# A minibinder for a bacterial DUF302 domain-containing protein

Target, a bacterial DUF302 domain-containing protein: MPVASFHEYARNLSDHLHETLRSGQAKTLVLEVDQRSVTRGQISGLLTFEDQSELHFREFIDVSQPEPKLAFAYHYQGAERELIFRYDNAAHRPSLAIYPHKHIETAVVECPVPTLAGVIDEILKRREL

Starting minibinder: MYIVIIHHNGRKYIILINAERVPSDREVVEAEADRLFRRFLDDYDPDLPRYIEIYPPDDDDDQ

Backbone model:
């Protein structure tokens, strides 16, 4: 469901992150919320898992837009900081237009716009297998 | 769940630590929160003050 304000978006995201820790699926969370207007702000954080892997995330949001997630980066790395995967929509090089894409070690592929909840679910399923 | 709030360089950071396997010693929790904060922070300035607030678990919050 769409939300009317950045505060509501950030609250919903924070509630999901809190539940991820409460359920024991993740071990620690660092969270920074930078509200810039009623509709706009940045959310960034670091989620650590029991195997010491880490998800660094950042979202720049404007809930008044048709596509609220103006910019994002989700960077999942192992305990030794080796990249496992990364999603973002930044233009890294001329050959990568401004569109969502996923980095897998040495490969970059186009993908649908991810959500933080979906990325966390991918991590948890990966760890179970 | 420990809630740790760190104020640094005009910004506020909220740190949640699942206390299930961490001793309830405040000093251990503070050290873990600080370690996580330093790993997270892009613009850490050791010359600026850091203010830390620690809130221990509330059993009612886990229901």
């Amino acid at each position: 469901m769409p939300v009317a304000s950045f505060h509501e978006y950030a609250r919903n995201l924070s509630d999901h992150l809190h539940e991820t820790l409460r359920s024991g699926q993740a071990k620690t969370l660092v969270l920074e919320v930078d509200q810039r207007s009623v509709t706009r702000g940045q959310i960034s954080g670091l989620l650590t898992f029991e195997d010491q892997s880490e998800l660094h995330f950042r979202e720049f949001i404007d809930v008044s837009q048709p596509e609220p997630k103006l910019a994002f980066a989700y960077h999942y790395q192992g305990a030794e900081r080796e990249l496992i995967f990364r999603y973002d929509n930044a233009a890294h090089r001329p050959s990568l237009a401004i569109y969502p894409h996923k980095h897998i070690e040495t490969a970059v592929v186009e993908c649908p716009v991810p959500t933080l909840a979906g990325v966390i679910d991918e991590i948890l399923k990966r760890r179970e297998l | 769940m420990y809630i740790v709030i760190i104020h640094h360089n005009g910004r506020k950071y909220i740190i949640l630590i699942n206390a299930e396997r961490v001793p309830s010693d405040r000093e251990v929790v503070e050290a873990e929160a600080d370690r996580l904060f330093r790993r997270f922070l892009d613009d850490y300035d050791p010359d600026l003050p850091r203010y830390i607030e620690i809130y221990p678990p509330d059993d009612d919050d886990d229901q």

All structures here are computed, and each outcome comes from comparing predicted interfaces, with nothing measured in the laboratory.

## The second strand and the amino terminus

The first design carries Lys12Arg and is predicted to be about equivalent to the starting binder. Position 12 lies in the binder's second strand, where lysine and arginine alike only graze target Leu31 and Glu32. The mutation keeps the positive charge and adds no contact. The starting sequence remains the template, meaning the best design so far, on which the next is built.

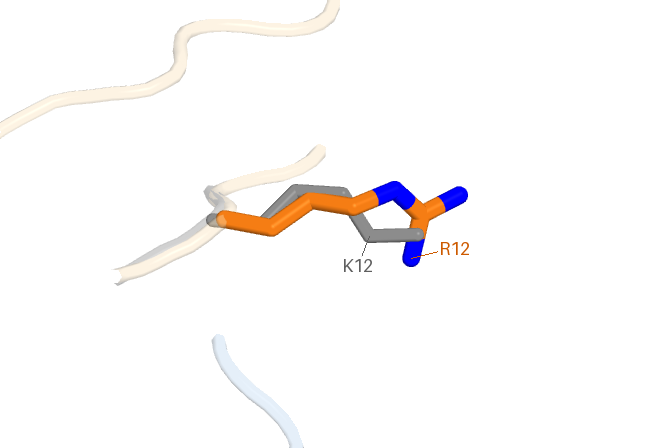
Lys12Arg, with the old side chain in gray and the new in orange; target residues, blue in these close-ups, are here too distant to be drawn. Each close-up shows one of several predicted models, with close polar atoms joined by dashes; a bond that most other predictions lack is treated as absent in the text.

One would expect Met1Trp to bind far more weakly than the template. The binder's terminal methionine rests against Leu21 and Arg22 of a target helix, whereas the tryptophan variant cannot be placed reliably on the target. A rigid indole may not fit where a slender, flexible chain does. Met1 stays.

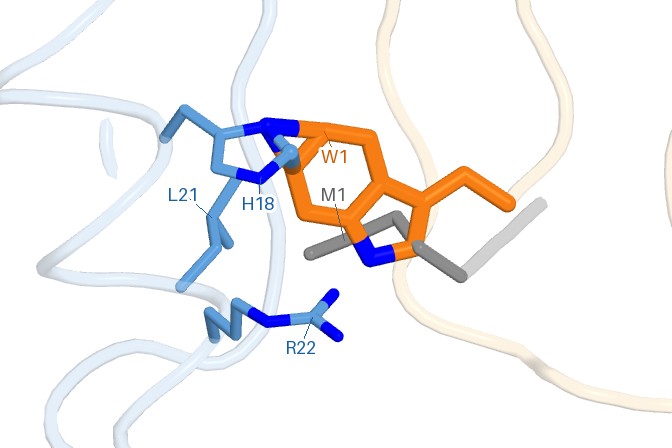
Met1Trp beside target His18, Leu21 and Arg22.

## The loop after the strand, and the helix

Arg21Ser is predicted to stabilize the complex. In the binder loop that follows the second strand, Arg21 has only a glancing contact with target Glu50, and serine has an equally faint one with target Lys27. Removing a positive charge near that lysine may help, although such marginal contacts do not establish a cause. Ser21 enters the template.

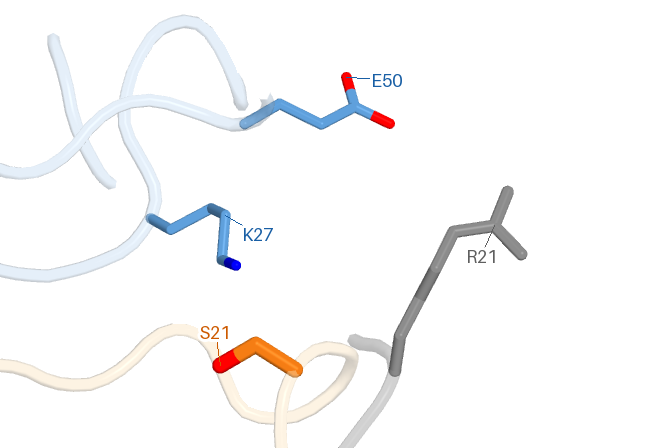
Arg21Ser with target Lys27 and Glu50.

For Asn18Met, in the same loop, the computed verdict is an equivalent binder. Asn18 lies against target Lys27, shares a backbone hydrogen bond with it, and also hydrogen-bonds to the backbone of target Leu21. Methionine keeps both Lys27 contacts but trades the Leu21 bond for nonpolar packing. Elsewhere, binder Leu16 replaces Met1 against Leu21, and binder Arg11 gains a salt bridge to target Asp34. Gains and losses appear to cancel, and the template keeps Asn18.

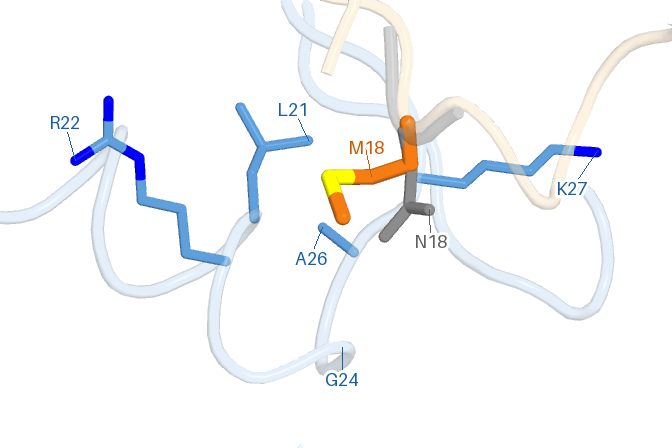
Asn18Met among target Leu21, Arg22, Ala26 and Lys27.

Arg39Asn should bind about as tightly as the template, according to the prediction. From the binder's helix, Arg39 touches target Leu46 and Arg81 and forms a salt bridge with target Glu54. Asparagine still meets Leu46 and hydrogen-bonds to both charged residues. Losing the salt bridge is plausibly offset by ending the repulsion between the two arginines. The mutation is not retained.

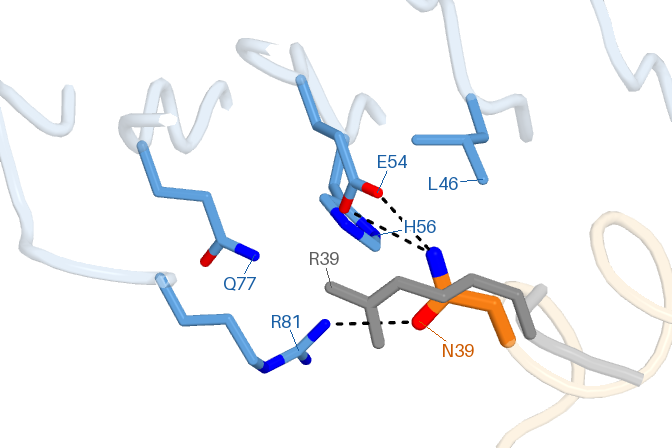
Arg39Asn facing target Leu46, Glu54 and Arg81.

## Along the paired strands

Lys12Asp destabilizes the modelled complex. Lysine brushes target Leu31 and Glu32, aspartate brushes only Glu32, and binder Ser21 settles against target Lys27. Since arginine is tolerated here, a reasonable inference is that a negative charge is unwelcome near Glu32, even with little direct contact. Lys12 stays.

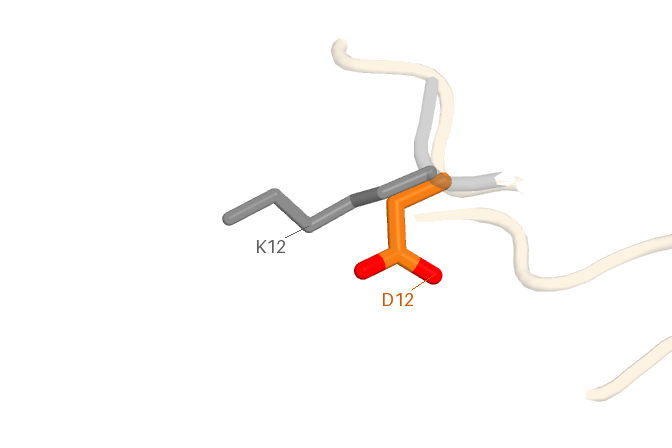
Lys12Asp, with no target residue near enough to be shown.

Asn18Pro yields an impaired binder in the prediction. Proline still leans on target Lys27, but the hydrogen bonds to the backbones of Lys27 and Leu21 both vanish. Binder Met1 also loses target Arg22 and binder Ile17 loses target Thr28, while binder Leu16 and Arg39 gain packing against target Leu21 and Glu54, respectively. Methionine gives up the Leu21 bond without penalty, so the likelier cause is proline's backbone, which is constrained and has no amide hydrogen to donate. The template is unchanged.

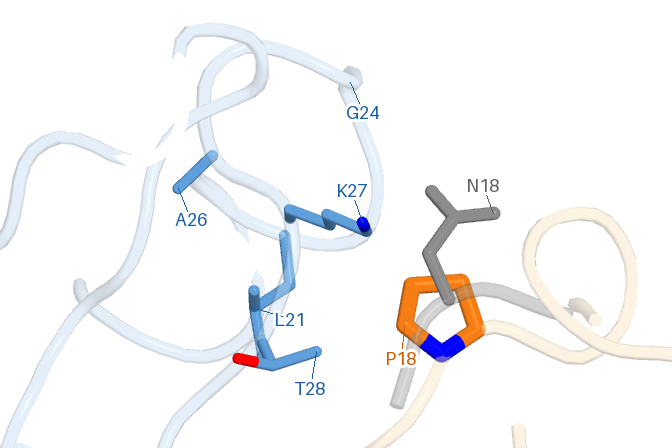
Asn18Pro among target Leu21, Ala26, Lys27 and Thr28.

The design combining Arg11Thr, Leu16Phe and Phe40Trp is expected to bind far more weakly. In the template's second strand, Arg11 forms a salt bridge with target Glu32, and Leu16 contacts target His18 and Leu29 while pairing with the Leu29 backbone. From the binder's helix, Phe40 covers target Val30, Glu32, Ser44, Gly45 and Leu46. The variant has no dependable binding geometry and is discarded. It removes a charge pair and enlarges two packed side chains, but the loss cannot be assigned to any one mutation.

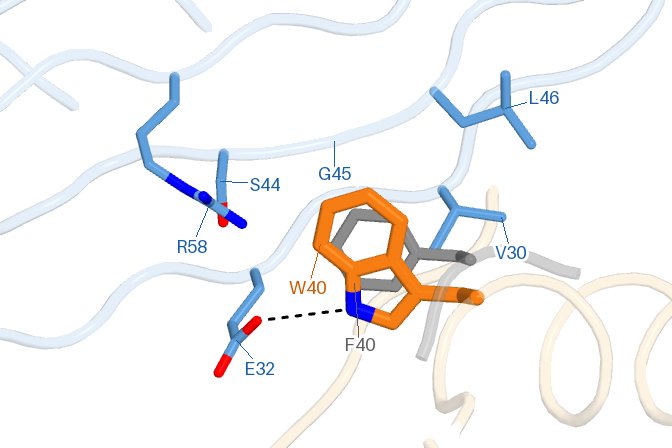
Phe40Trp over target Val30, Glu32, Ser44, Gly45 and Leu46.

## The face of the target's sheet

Tyr13Arg is predicted to destabilize the complex greatly. Tyr13, in the second strand, lies against target Glu32; arginine keeps this contact and adds a salt bridge. Binder Leu16 and Ser21 gain contacts with target Leu21 and Lys27, respectively, but binder Phe40 loses target Leu46. The aromatic ring may support local packing in a way that arginine cannot, and Glu32 already has a partner in binder Arg11. The template keeps Tyr13.

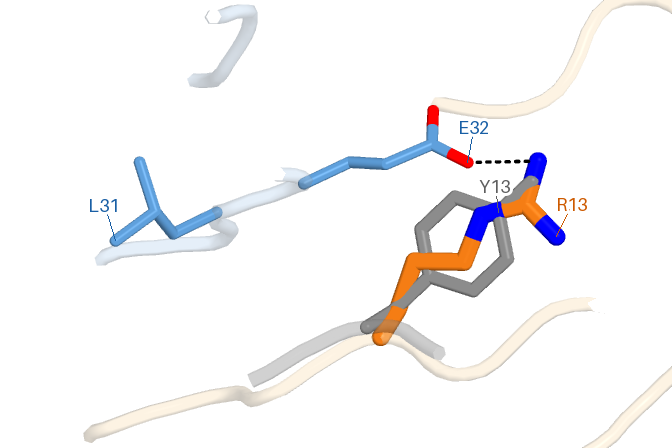
Tyr13Arg next to target Leu31 and Glu32.

Tyr13Phe, Asn18Met and Phe40His together give a binder predicted to be improved. Phe13 keeps a ring against target Glu32. Met18 again packs against target Leu21 and Lys27, preserving the backbone bond to Lys27 and giving up the bond to Leu21. His40 still covers target Val30, Ser44 and Gly45, loses Leu46, and makes a hydrogen bond to Glu32 that a phenyl ring cannot offer. Binder Leu16 also gains target Leu21, and binder Ser21 gains target Lys27. Asn18Met is neutral alone, so the benefit may come from either of the other mutations or from the combination. All three enter the template.

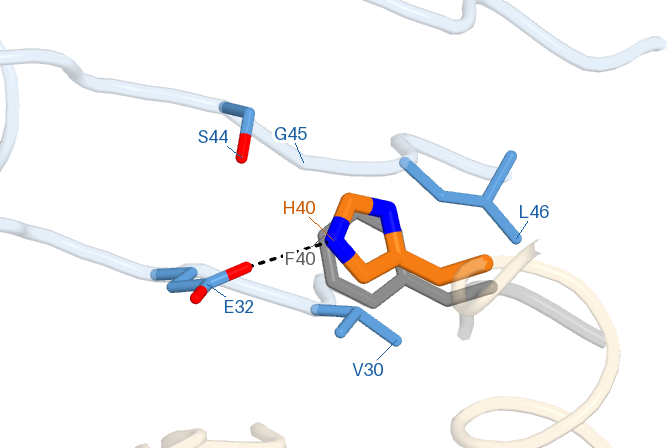
Phe40His over target Val30, Glu32, Ser44, Gly45 and Leu46.

One would expect the design with Arg11Asn, Phe37Trp and His40Met to bind far more weakly than this new template. Asn11 touches target Glu32 without arginine's salt bridge. Position 37, in the binder's helix, only skims target Val30 with either ring. Met40 keeps the contacts with target Val30, Ser44 and Gly45 and adds Leu46, but lacks histidine's hydrogen bond. Glu32 thus loses two polar partners, a plausible cost, though the bulk of Trp37 could also matter. None is kept.

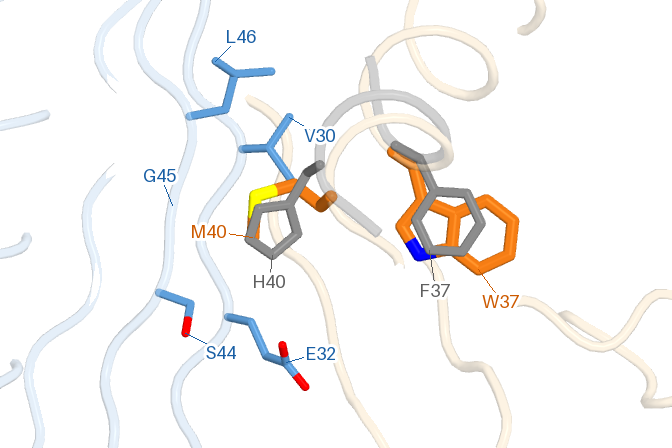
His40Met and Phe37Trp with target Val30, Glu32, Ser44, Gly45 and Leu46.

## The periphery

Lys12Arg, now made on the updated template, again leaves the modelled complex about as stable. Both side chains remain at the fringe of target Leu31 and Glu32, and the two positive residues seem interchangeable. Lysine stays.

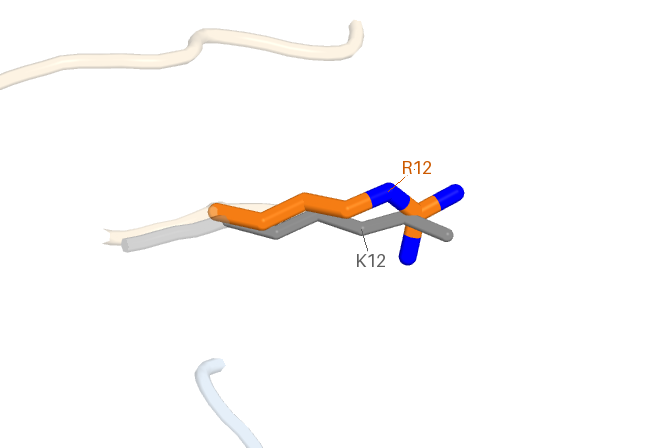
Lys12Arg on the updated template, with no target residue within drawing distance.

Ser24Gly is computed to be an equivalent binder. Neither residue at this loop position makes lasting contact with the target, and glycine's added flexibility has no evident effect. Ser24 is retained.

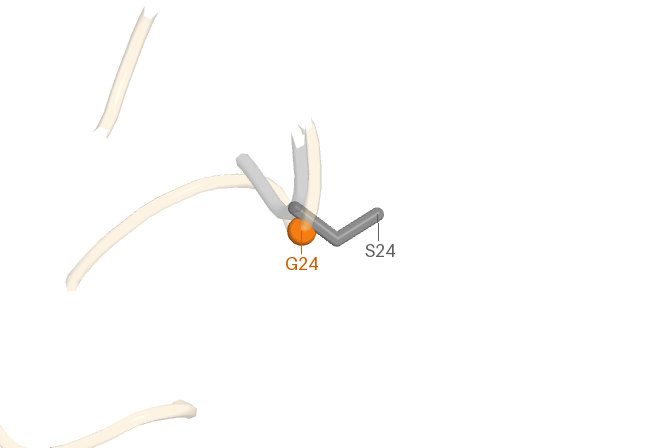
Ser24Gly, with no target residue close enough to appear.

Ala19Pro is expected to bind about as tightly as the template and is not adopted. This loop position has no persistent target contact before or after. Unlike its neighbor at 18, it has no backbone bond to the target to lose, which may be why it accepts proline.

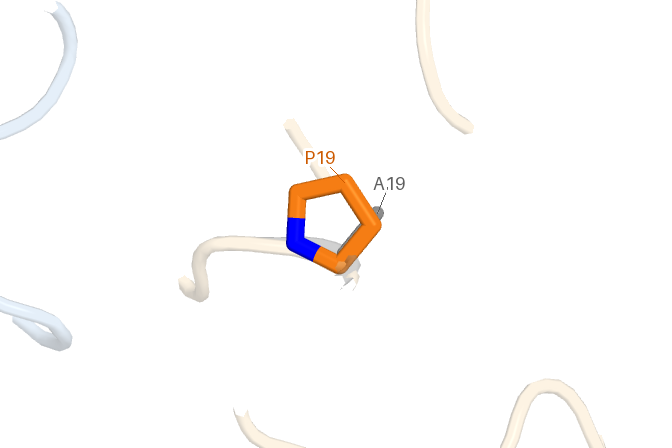
Ala19Pro, with the target too distant to be drawn.

Gln63Ile leaves the predicted stability essentially unchanged. The binder's last residue does not engage the target steadily in either form, so the hydrophobic side chain apparently finds nothing to cover. Gln63 stays.

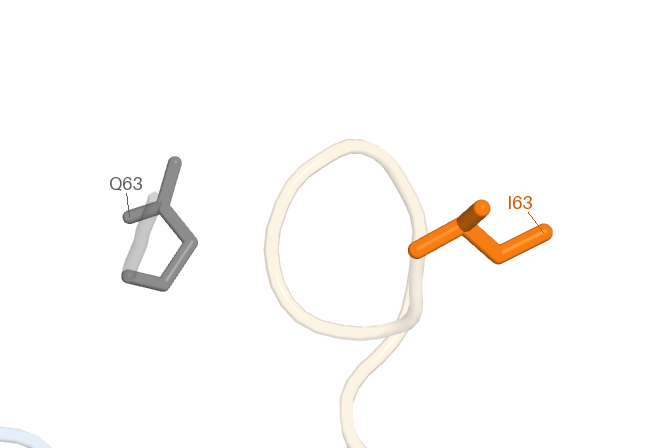
Gln63Ile, with the old binder laid onto the new pose and no target residue in range.

For Gln63Ser, the computed verdict is also an equivalent binder. Serine makes no more lasting contact than glutamine, suggesting that this terminus is indifferent to size and polarity. The template stands.

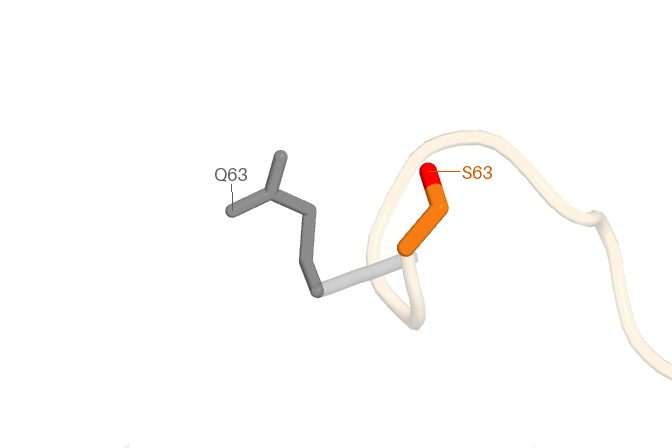
Gln63Ser, with the old binder superimposed on the new pose and no target residue nearby.

His8Tyr is expected to bind more tightly than the template. Position 8 belongs to the binder's first strand, and neither residue has a stable contact with the target, so the contacts do not explain the gain. An effect on the binder's own sheet is possible but speculative. Tyr8 enters the template.

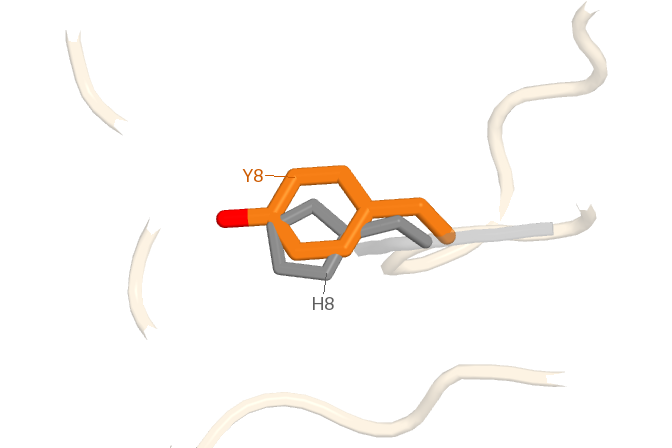
His8Tyr, with no target residue near enough to be drawn.

## The middle of the strand, and the helix

Ile14Tyr, Ile15Trp and Arg39Gln together are predicted to destabilize the complex severely. In the template, Ile14 pairs with the backbone of target Leu31 and Ile15 rests on target Val30. Binder Arg39 contacts target Leu46, Glu54 and Arg81, with a salt bridge to Glu54. No trustworthy bound arrangement emerges for the variant. Because position 39 earlier tolerates asparagine, suspicion falls on the two large rings in the pairing strand, but the mutations are not tested separately. The template is kept.

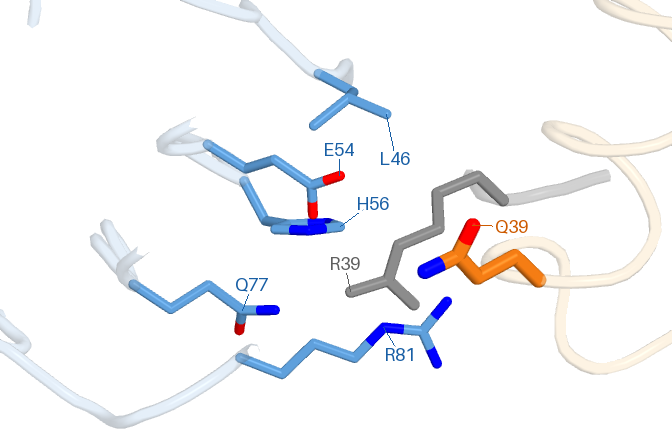
Arg39Gln, with the variant laid onto the template's pose, near target Leu46, Glu54 and Arg81.

## The whole interface

The best design overall carries His8Tyr, Tyr13Phe, Asn18Met, Arg21Ser and Phe40His. Its interface is confidently modelled, and it is predicted to bind far better than the starting minibinder.

Final sequence: MYIVIIHYNGRKFIILIMAESVPSDREVVEAEADRLFRRHLDDYDPDLPRYIEIYPPDDDDDQ

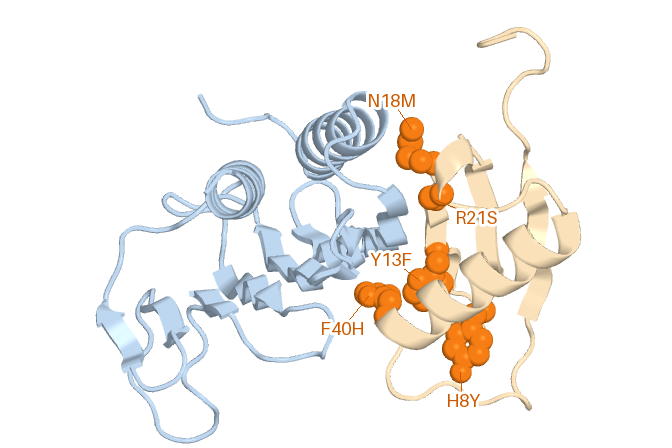
The final complex, with the target in pale blue, the binder in pale orange and the side chains that differ from the start as orange spheres.

The predictions favor a binder that pairs with the target's strand, through backbone hydrogen bonds from binder positions 14, 16 and 18 to target Leu31, Leu29 and Lys27. Medium-sized nonpolar side chains surround this pairing: binder Ile15 covers target Val30, binder Ile17 and Leu36 meet target Thr28, and binder Met1, Leu16 and Met18 gather around target Leu21. Asparagine also serves at 18.

Near target Glu32, the favored arrangement has arginine at binder position 11, an aromatic ring at 13 and a modest ring at 40, lying over target Val30, Ser44, Gly45 and Leu46. The hydrogen bond from His40 to Glu32 is absent from the final model, so it should not be taken as a requirement. Binder position 39 accepts arginine or asparagine as a polar partner for target Glu54. At the binder's margins, serine at 21 and tyrosine at 8 are preferred, for uncertain reasons.

The predictions argue against tryptophan at binder position 1, aspartate at 12, arginine at 13 and proline at 18. They also disfavor combinations that introduce larger aromatic residues into the strand or helix while removing a salt bridge.